Substitutions in a nanobody designed against NusG

The target is the bacterial transcription termination/antitermination protein NusG: MITDQEKNWYVVRCFSGHEKKVREYLLEQIEEQGLNDRITDILIPTETVIEIRAGKKRTKEKNFFPGYILLEGVYDENVNNLVSNAPSVIGFLKADKNKKVPAPLKQDEVDRILGKVTHNKEVVASGGLVEIPFKKGDLVRVVDGPFKGFDGNIEEVYPEKLKLIVLVSIFGRKTPVEVDVNQVEPES

The starting nanobody, numbered sequentially along its chain, is: QVQLQESGGGLVQAGGSLRLSCAASGRSIGYYNVGWFRQAPGTEREFVAAIERVGGITYYADSVKGRFTISIDKAKNTVYLQMNSLKPEDTAVYYCAAAGNNLSEGTADYWGQGTQVTVSS

In silico complex, binder last:
Amino acid sequence: MITDQEKNWYVVRCFSGHEKKVREYLLEQIEEQGLNDRITDILIPTETVIEIRAGKKRTKEKNFFPGYILLEGVYDENVNNLVSNAPSVIGFLKADKNKKVPAPLKQDEVDRILGKVTHNKEVVASGGLVEIPFKKGDLVRVVDGPFKGFDGNIEEVYPEKLKLIVLVSIFGRKTPVEVDVNQVEPES
Amino acid sequence: QVQLQESGGGLVQAGGSLRLSCAASGRSIGYYNVGWFRQAPGTEREFVAAIERVGGITYYADSVKGRFTISIDKAKNTVYLQMNSLKPEDTAVYYCAAAGNNLSEGTADYWGQGTQVTVSS
């Protein structure tokens, strides 16, 4: 009995910063060579973050595994040749010693990596996990809300809530106030 | 490169239903997370629904949960949005989008040209 296709996730090494170019090249070659049934996904391990700076939201992708891409498929010589001959590709990760076949990712490794990738969409939609361009100690000016016009230093950063605690001077007293990250901009 | 073409928009009475289609060409849609966004005049384009390629997990904006269903037919290389119990607030241009990573307004790699949905009161 021929079993169903044994698809696994594999790690492919490539030059750092070339991951998108490699993915595009491989997808084009998969289509041209009719290998869609063999290679079913190519994933760049990035997370999506919202950068809020001076009240502007900017969506940004942050690669958390530079120089690597993940390939879902059934490994064989045709897949190996296509991948290994791609520009900027070093090859499949590893194989121990003298093994010709790369070791697939274990399921818990797959789940961890894919969990970070899939969680990004939910976080972005909720406005939760964002890359805040502010840190404790930064001097900021409040540009909106009831404390508009005051300057102060950031005391706390709450990335999940998109909130900052800023120590503003009110009548000569340093007063901690809670503001949204979109209500401040750097110094001035 | 992938090209996305929406269809199925039109005029419908409140309480009615429409099914939008997004046909992809150039590559298999199975390599992308795909979804729908919409934009009413004078507003920012907003997320409606998405389906992830890994696990087939679906997400919906709160405003459409329970009324809209996203689905994919990989054999036809097409993504669908079934819209039930339509309200005048659903009036917008609906866009299909695809991304190699997470799908959001700022991270989408490909966009369709849009299809108009108008819900009369």

Every structure and binding effect described here is a computational prediction rather than a measurement.

Step 1 tests G100→K/N101→G in CDR3, where G100 grazes target R23 and L43, and N101 hydrogen-bonds to target T46. This binder is predicted to bind far more weakly than the starting sequence, which remains the parent. No reliable pose emerges. Placing a positive charge near target R23 and removing the hydrogen-bonding side chain are both plausible causes, but their effects cannot be separated.

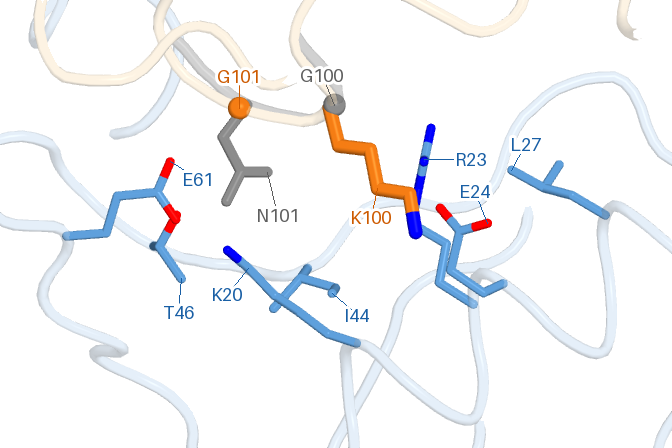
G100→K/N101→G laid onto the parent's pose near target R23, E24 and T46, with old side chains in gray, new ones in orange and target residues in blue. These views use one predicted model apiece and draw its polar contacts as dashes; some don't hold up in repeat predictions, and the text doesn't count them.

Step 2 makes G100→P alone, replacing the flexible residue beside target R23 and L43 with a rigid one. Predicted binding goes down, and the substitution is dropped. The complex has no dependable pose, so contacts cannot explain the decline.

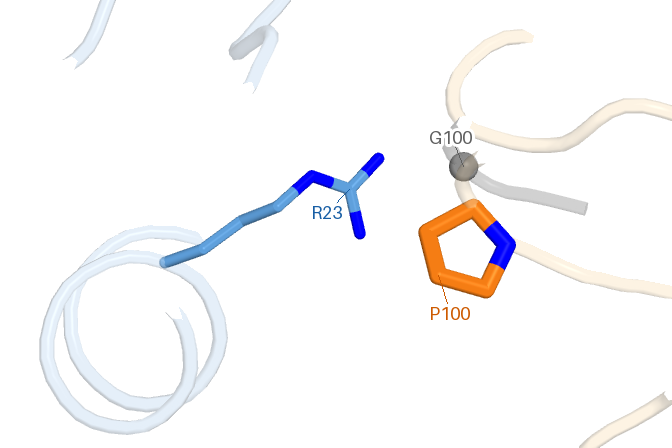
G100→P beside target R23.

Step 3 introduces Y31→F in CDR1. Y31 lies against target L27, T40 and D41, and hydrogen-bonds to target R23 through its own backbone, as well as to N36 and the backbone of I39 in a target loop. Predicted affinity improves, and this variant becomes the parent sequence. F31 gives up the loop hydrogen bonds, keeps the other contacts and adds target I30, suggesting that the site values a nonpolar ring over a hydroxyl. Elsewhere, binder E52 gains a salt bridge to target K121, while binder R53 and N102 gain hydrogen bonds to the target's I42 backbone and T48, respectively.

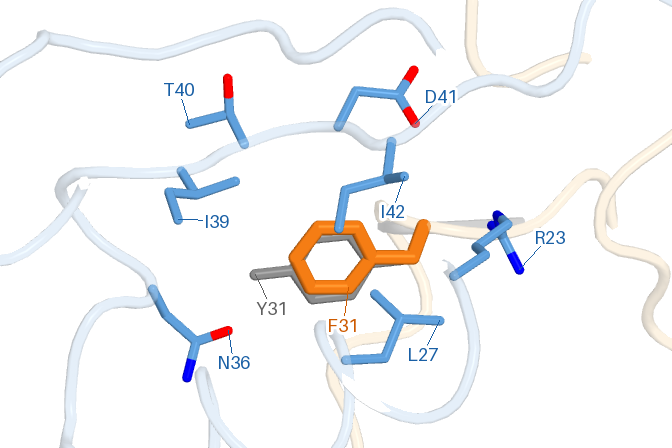
Y31→F among target R23, L27, N36, I39, T40 and D41.

Step 4 applies L103→R to a CDR3 residue with no persistent target contact. Computed affinity turns out much lower, and the parent is kept. The variant cannot be placed reliably on the target. The leucine may support the loop's shape, though the contacts offer no explanation.

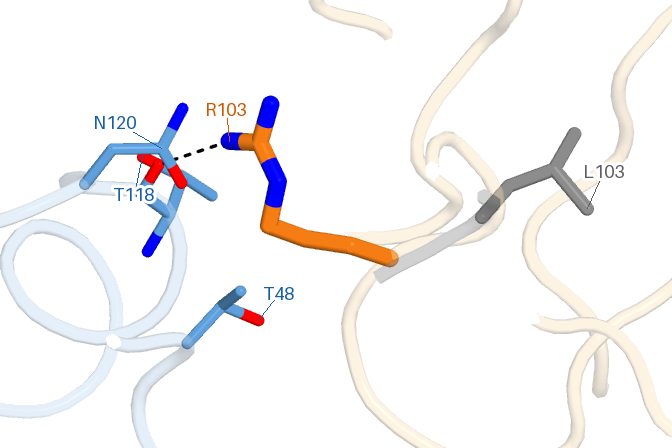
L103→R near target T48, T118 and N120.

Step 5 tries G100→Q, where the glycine now only brushes target R23. Modelled association is disfavored relative to the parent, which stays unchanged. Q100 rests on target R23 and hydrogen-bonds to it and to E24, but binder N101 loses its bond to target T46, and binder N102 its packing on target T48. The new contacts apparently come at the cost of displacing the neighboring loop residues.

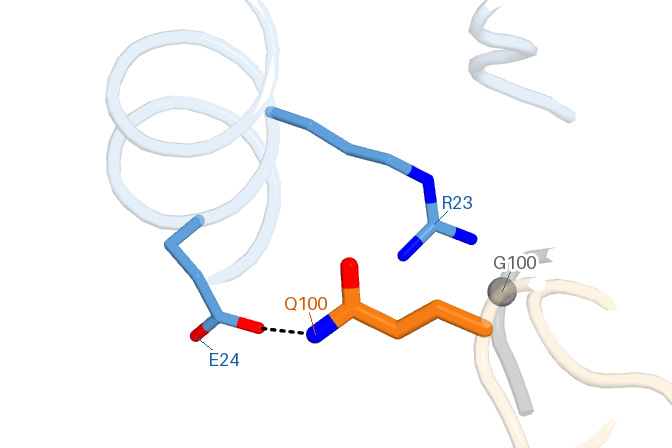
G100→Q with target R23 and E24.

Step 6 evaluates N102→Y in CDR3, where the asparagine hydrogen-bonds to target T48 and lies against T48 and K121. This binder is predicted to bind more strongly and becomes the parent. Y102 contacts target T59, E61 and K121, and its backbone hydrogen-bonds to E61. The broad ring probably helps by spanning the target's strand and helix surfaces.

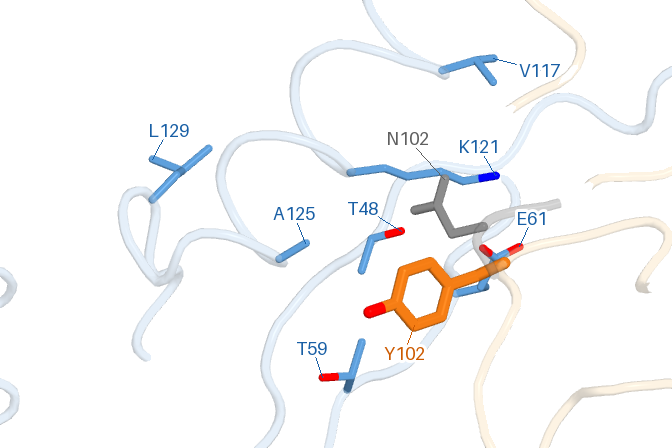
N102→Y near target T48, T59, E61 and K121.

Step 7 combines E52→I/R53→S in CDR2. E52 forms a salt bridge with target K121. R53 forms one with target D41, packs against it and hydrogen-bonds to the target's I42 backbone, although it sits near the like-charged target R23. Expected binding falls, and neither substitution is kept. I52 only skims target K121 and A125, and S53 only skims target D41 and K121. Losing both salt bridges likely outweighs a new contact between binder F47 and target A125.

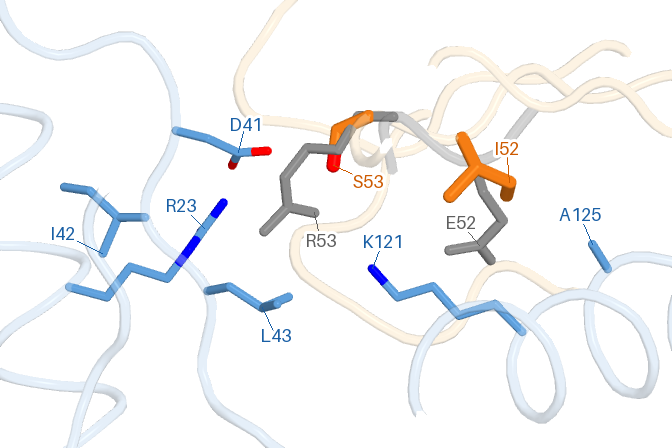
E52→I/R53→S near target R23, D41, K121 and A125.

Step 8 pairs R53→S/Y102→Q, replacing the partner of target D41 and the ring that lies on target T59, E61 and K121. Predicted affinity declines sharply, so the parent stands. S53 hydrogen-bonds to target D41, while Q102 hydrogen-bonds to the target's T46 backbone and rests on T48. Binder V54 shifts from target T118 to W9. These hydrogen bonds seem a poor exchange for a charge pair and an aromatic surface, although neither substitution is isolated.

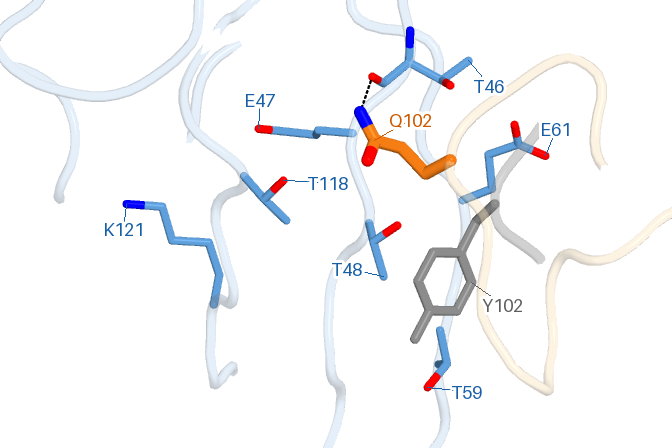
Y102→Q near target T46, T48, T59, E61 and K121.

Step 9 makes E52→T/Y102→I, altering the salt-bridge partner of target K121 and the same tyrosine on target T59, E61 and K121. Computed affinity is far lower, and the pair is discarded. No trustworthy pose results. Both replaced residues contact target K121, so the loss may reflect a weakened hold on that helix.

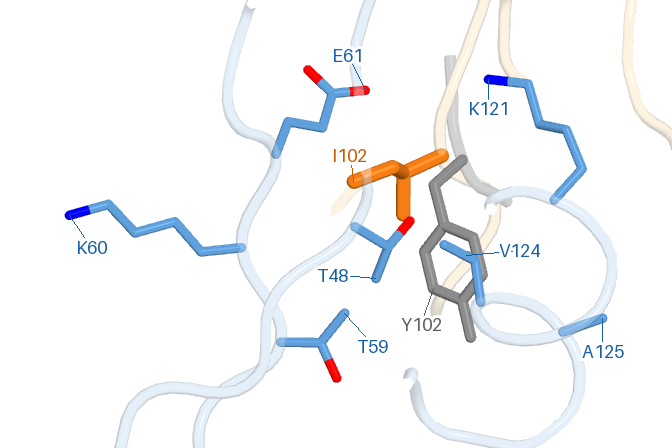
Y102→I near target T48, T59, E61 and K121.

Step 10 tests F31→A. The phenylalanine lies against target L27, I30, I39, T40 and D41, with its backbone bonded to target R23. Predicted association is strongly disfavored, and F31 is retained. The pose becomes uncertain. A methyl group presumably cannot fill a site that accommodates either aromatic ring.

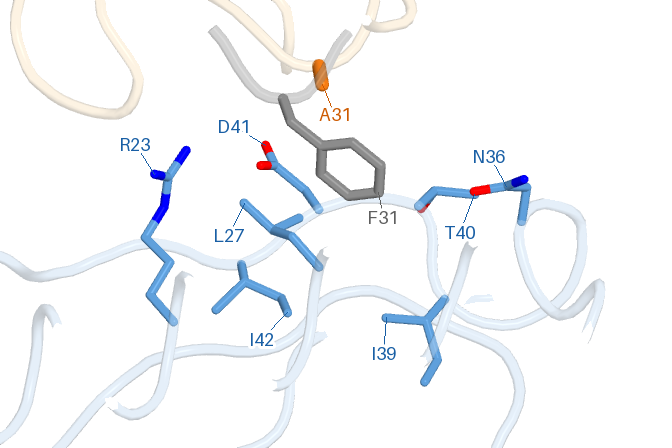
F31→A among target R23, L27, I39, T40 and D41.

Step 11 evaluates R27→Y in CDR1, where the arginine forms a salt bridge with target E24 and leans on target L27. This binder is expected to bind much more weakly, and the parent is unchanged. There is no reliable pose to inspect. Tyrosine offers a packing surface but no positive charge, which suggests that the pairing with target E24 matters.

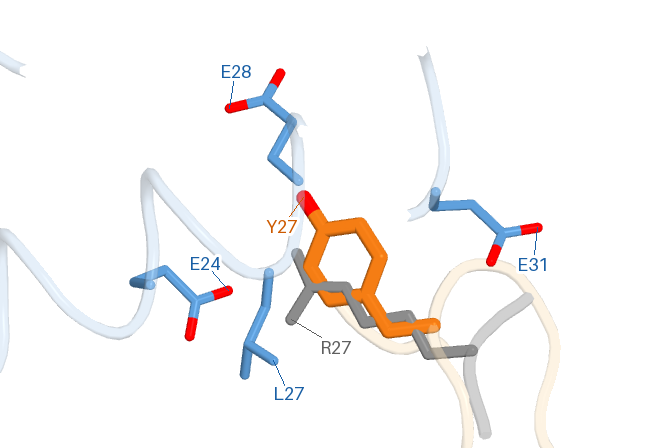
R27→Y beside target E24, L27, E28 and E31.

Step 12 introduces G100→P/G106→D in CDR3. G100 lightly touches target R23, and G106 has no stable target contact. Predicted binding goes up, and both substitutions enter the parent. P100 only grazes target R23 and L43, whereas D106 forms a salt bridge with target R58 and hydrogen-bonds to the target's T59 backbone. Binder T107 gains contact with target E61, although binder D109 approaches the like-charged target E24. The aspartate is the likelier source of the gain, since proline alone is unfavorable in step 2, but that step uses a different parent and D106 is not tested alone.

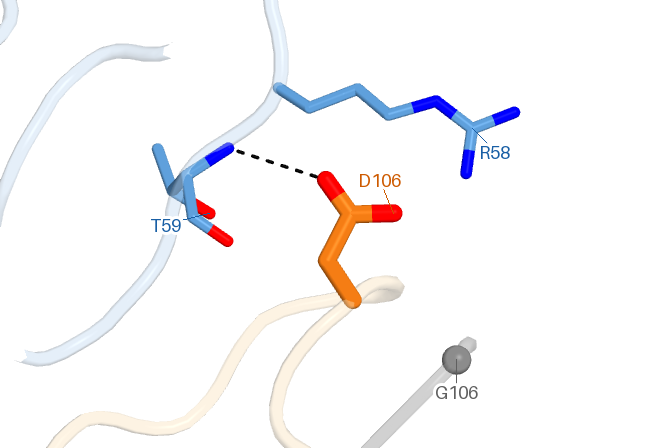
G106→D with target R58 and T59.

Step 13 combines N33→D/E52→D. N33 in CDR1 makes no lasting target contact, and E52 in the current parent rests on target T118. Modelled affinity improves, making this the new parent. Both aspartates form salt bridges with target K121, and D52 also packs against it. Binder V54 gains target L43, and the binder's G55 backbone bonds to target T118. The paired charges probably compensate for binder R53 now lying near target K121, and for lost hydrogen bonds from binder N101 to the target's I44 backbone and from the binder's Y102 backbone to target E61.

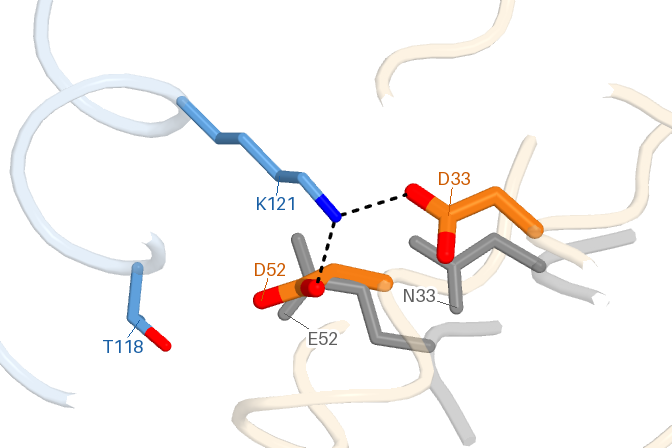
N33→D/E52→D near target T118 and K121.

Step 14 makes D33→N/Y102→F. D33 pairs with target K121, and Y102 now lies against target T48, K121 and V124. Predicted affinity turns out lower, so both parent residues stay. N33 has no consistent contact, while F102 rests on target T48, T59 and H119 and bonds to E61 through its backbone. Binder N101 regains its bond to target I44, but binder G55 loses target T118 and binder Y59 loses target A125. A looser hold on the target's K121 helix is a likely cause, to which either substitution could contribute.

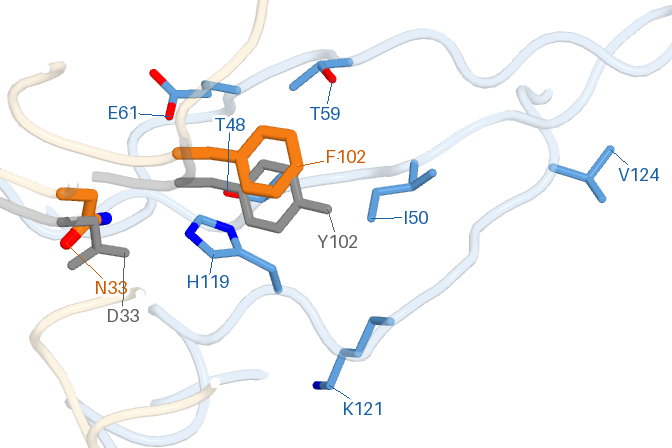
D33→N/Y102→F near target T48, T59, E61, H119 and K121.

Step 15 tests R53→K. The arginine packs against target D41 and forms a salt bridge with it, close to the positive target residues R23 and K121. Computed association is disfavored relative to the parent, and R53 is kept. K53 preserves the salt bridge but not the packing, while binder V54 loses target L43 and binder G55 loses its bond to target T118. Charge alone appears insufficient, and arginine's flat guanidinium group may help seat CDR2.

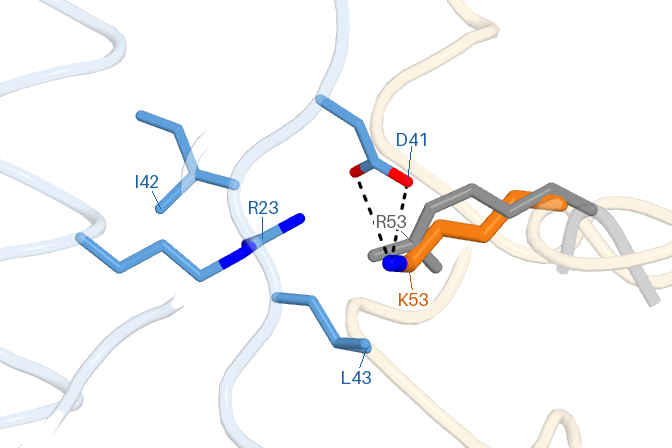
R53→K near target R23, D41, I42 and L43.

The best design comes from step 13 and carries Y31→F/N33→D/E52→D/G100→P/N102→Y/G106→D. It is predicted to bind far more strongly than the starting nanobody, with a confidently modelled interface.

Its sequence is: QVQLQESGGGLVQAGGSLRLSCAASGRSIGFYDVGWFRQAPGTEREFVAAIDRVGGITYYADSVKGRFTISIDKAKNTVYLQMNSLKPEDTAVYYCAAAPNYLSEDTADYWGQGTQVTVSS

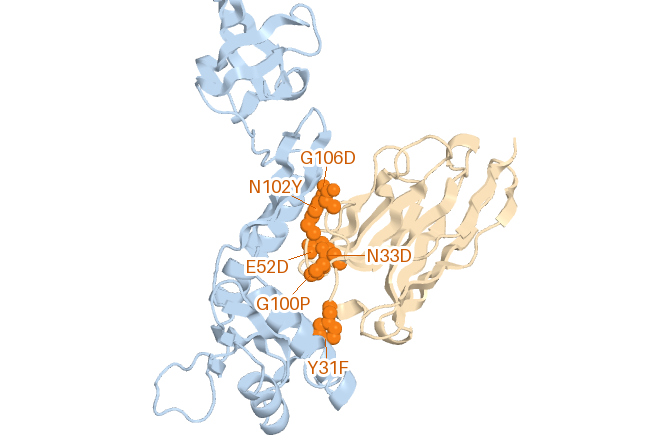
The final complex, with the target in pale blue, the binder in pale orange and side chains that differ from the start as orange spheres.

Against NusG, the predictions favor complementary charges combined with aromatic packing. Single substitutions support arginine at binder position 27 facing target E24, arginine at 53 facing target D41, phenylalanine at 31 against target L27 and I30, and tyrosine at 102 near target T48 and K121. Paired substitutions support aspartates at binder positions 33 and 52 around target K121, and aspartate at 106, alongside proline at 100, by the target's R58–T59 strand. Binder V54, G55, I57 and Y59 line the target's helical surface from L114 to A125, and binder N101, S104 and T107 contact its strands, although none is varied alone.

The predictions disfavor shrinking binder position 31, removing the charge at 27, placing lysine at 53, glutamine at 100 or arginine at 103, and the tested combinations that neutralize 33, 52 or 53 or replace Y102. Proline at 100 is favored only in the design that also gains D106. Added hydrogen bonds do not by themselves raise predicted affinity when neighboring contacts are lost.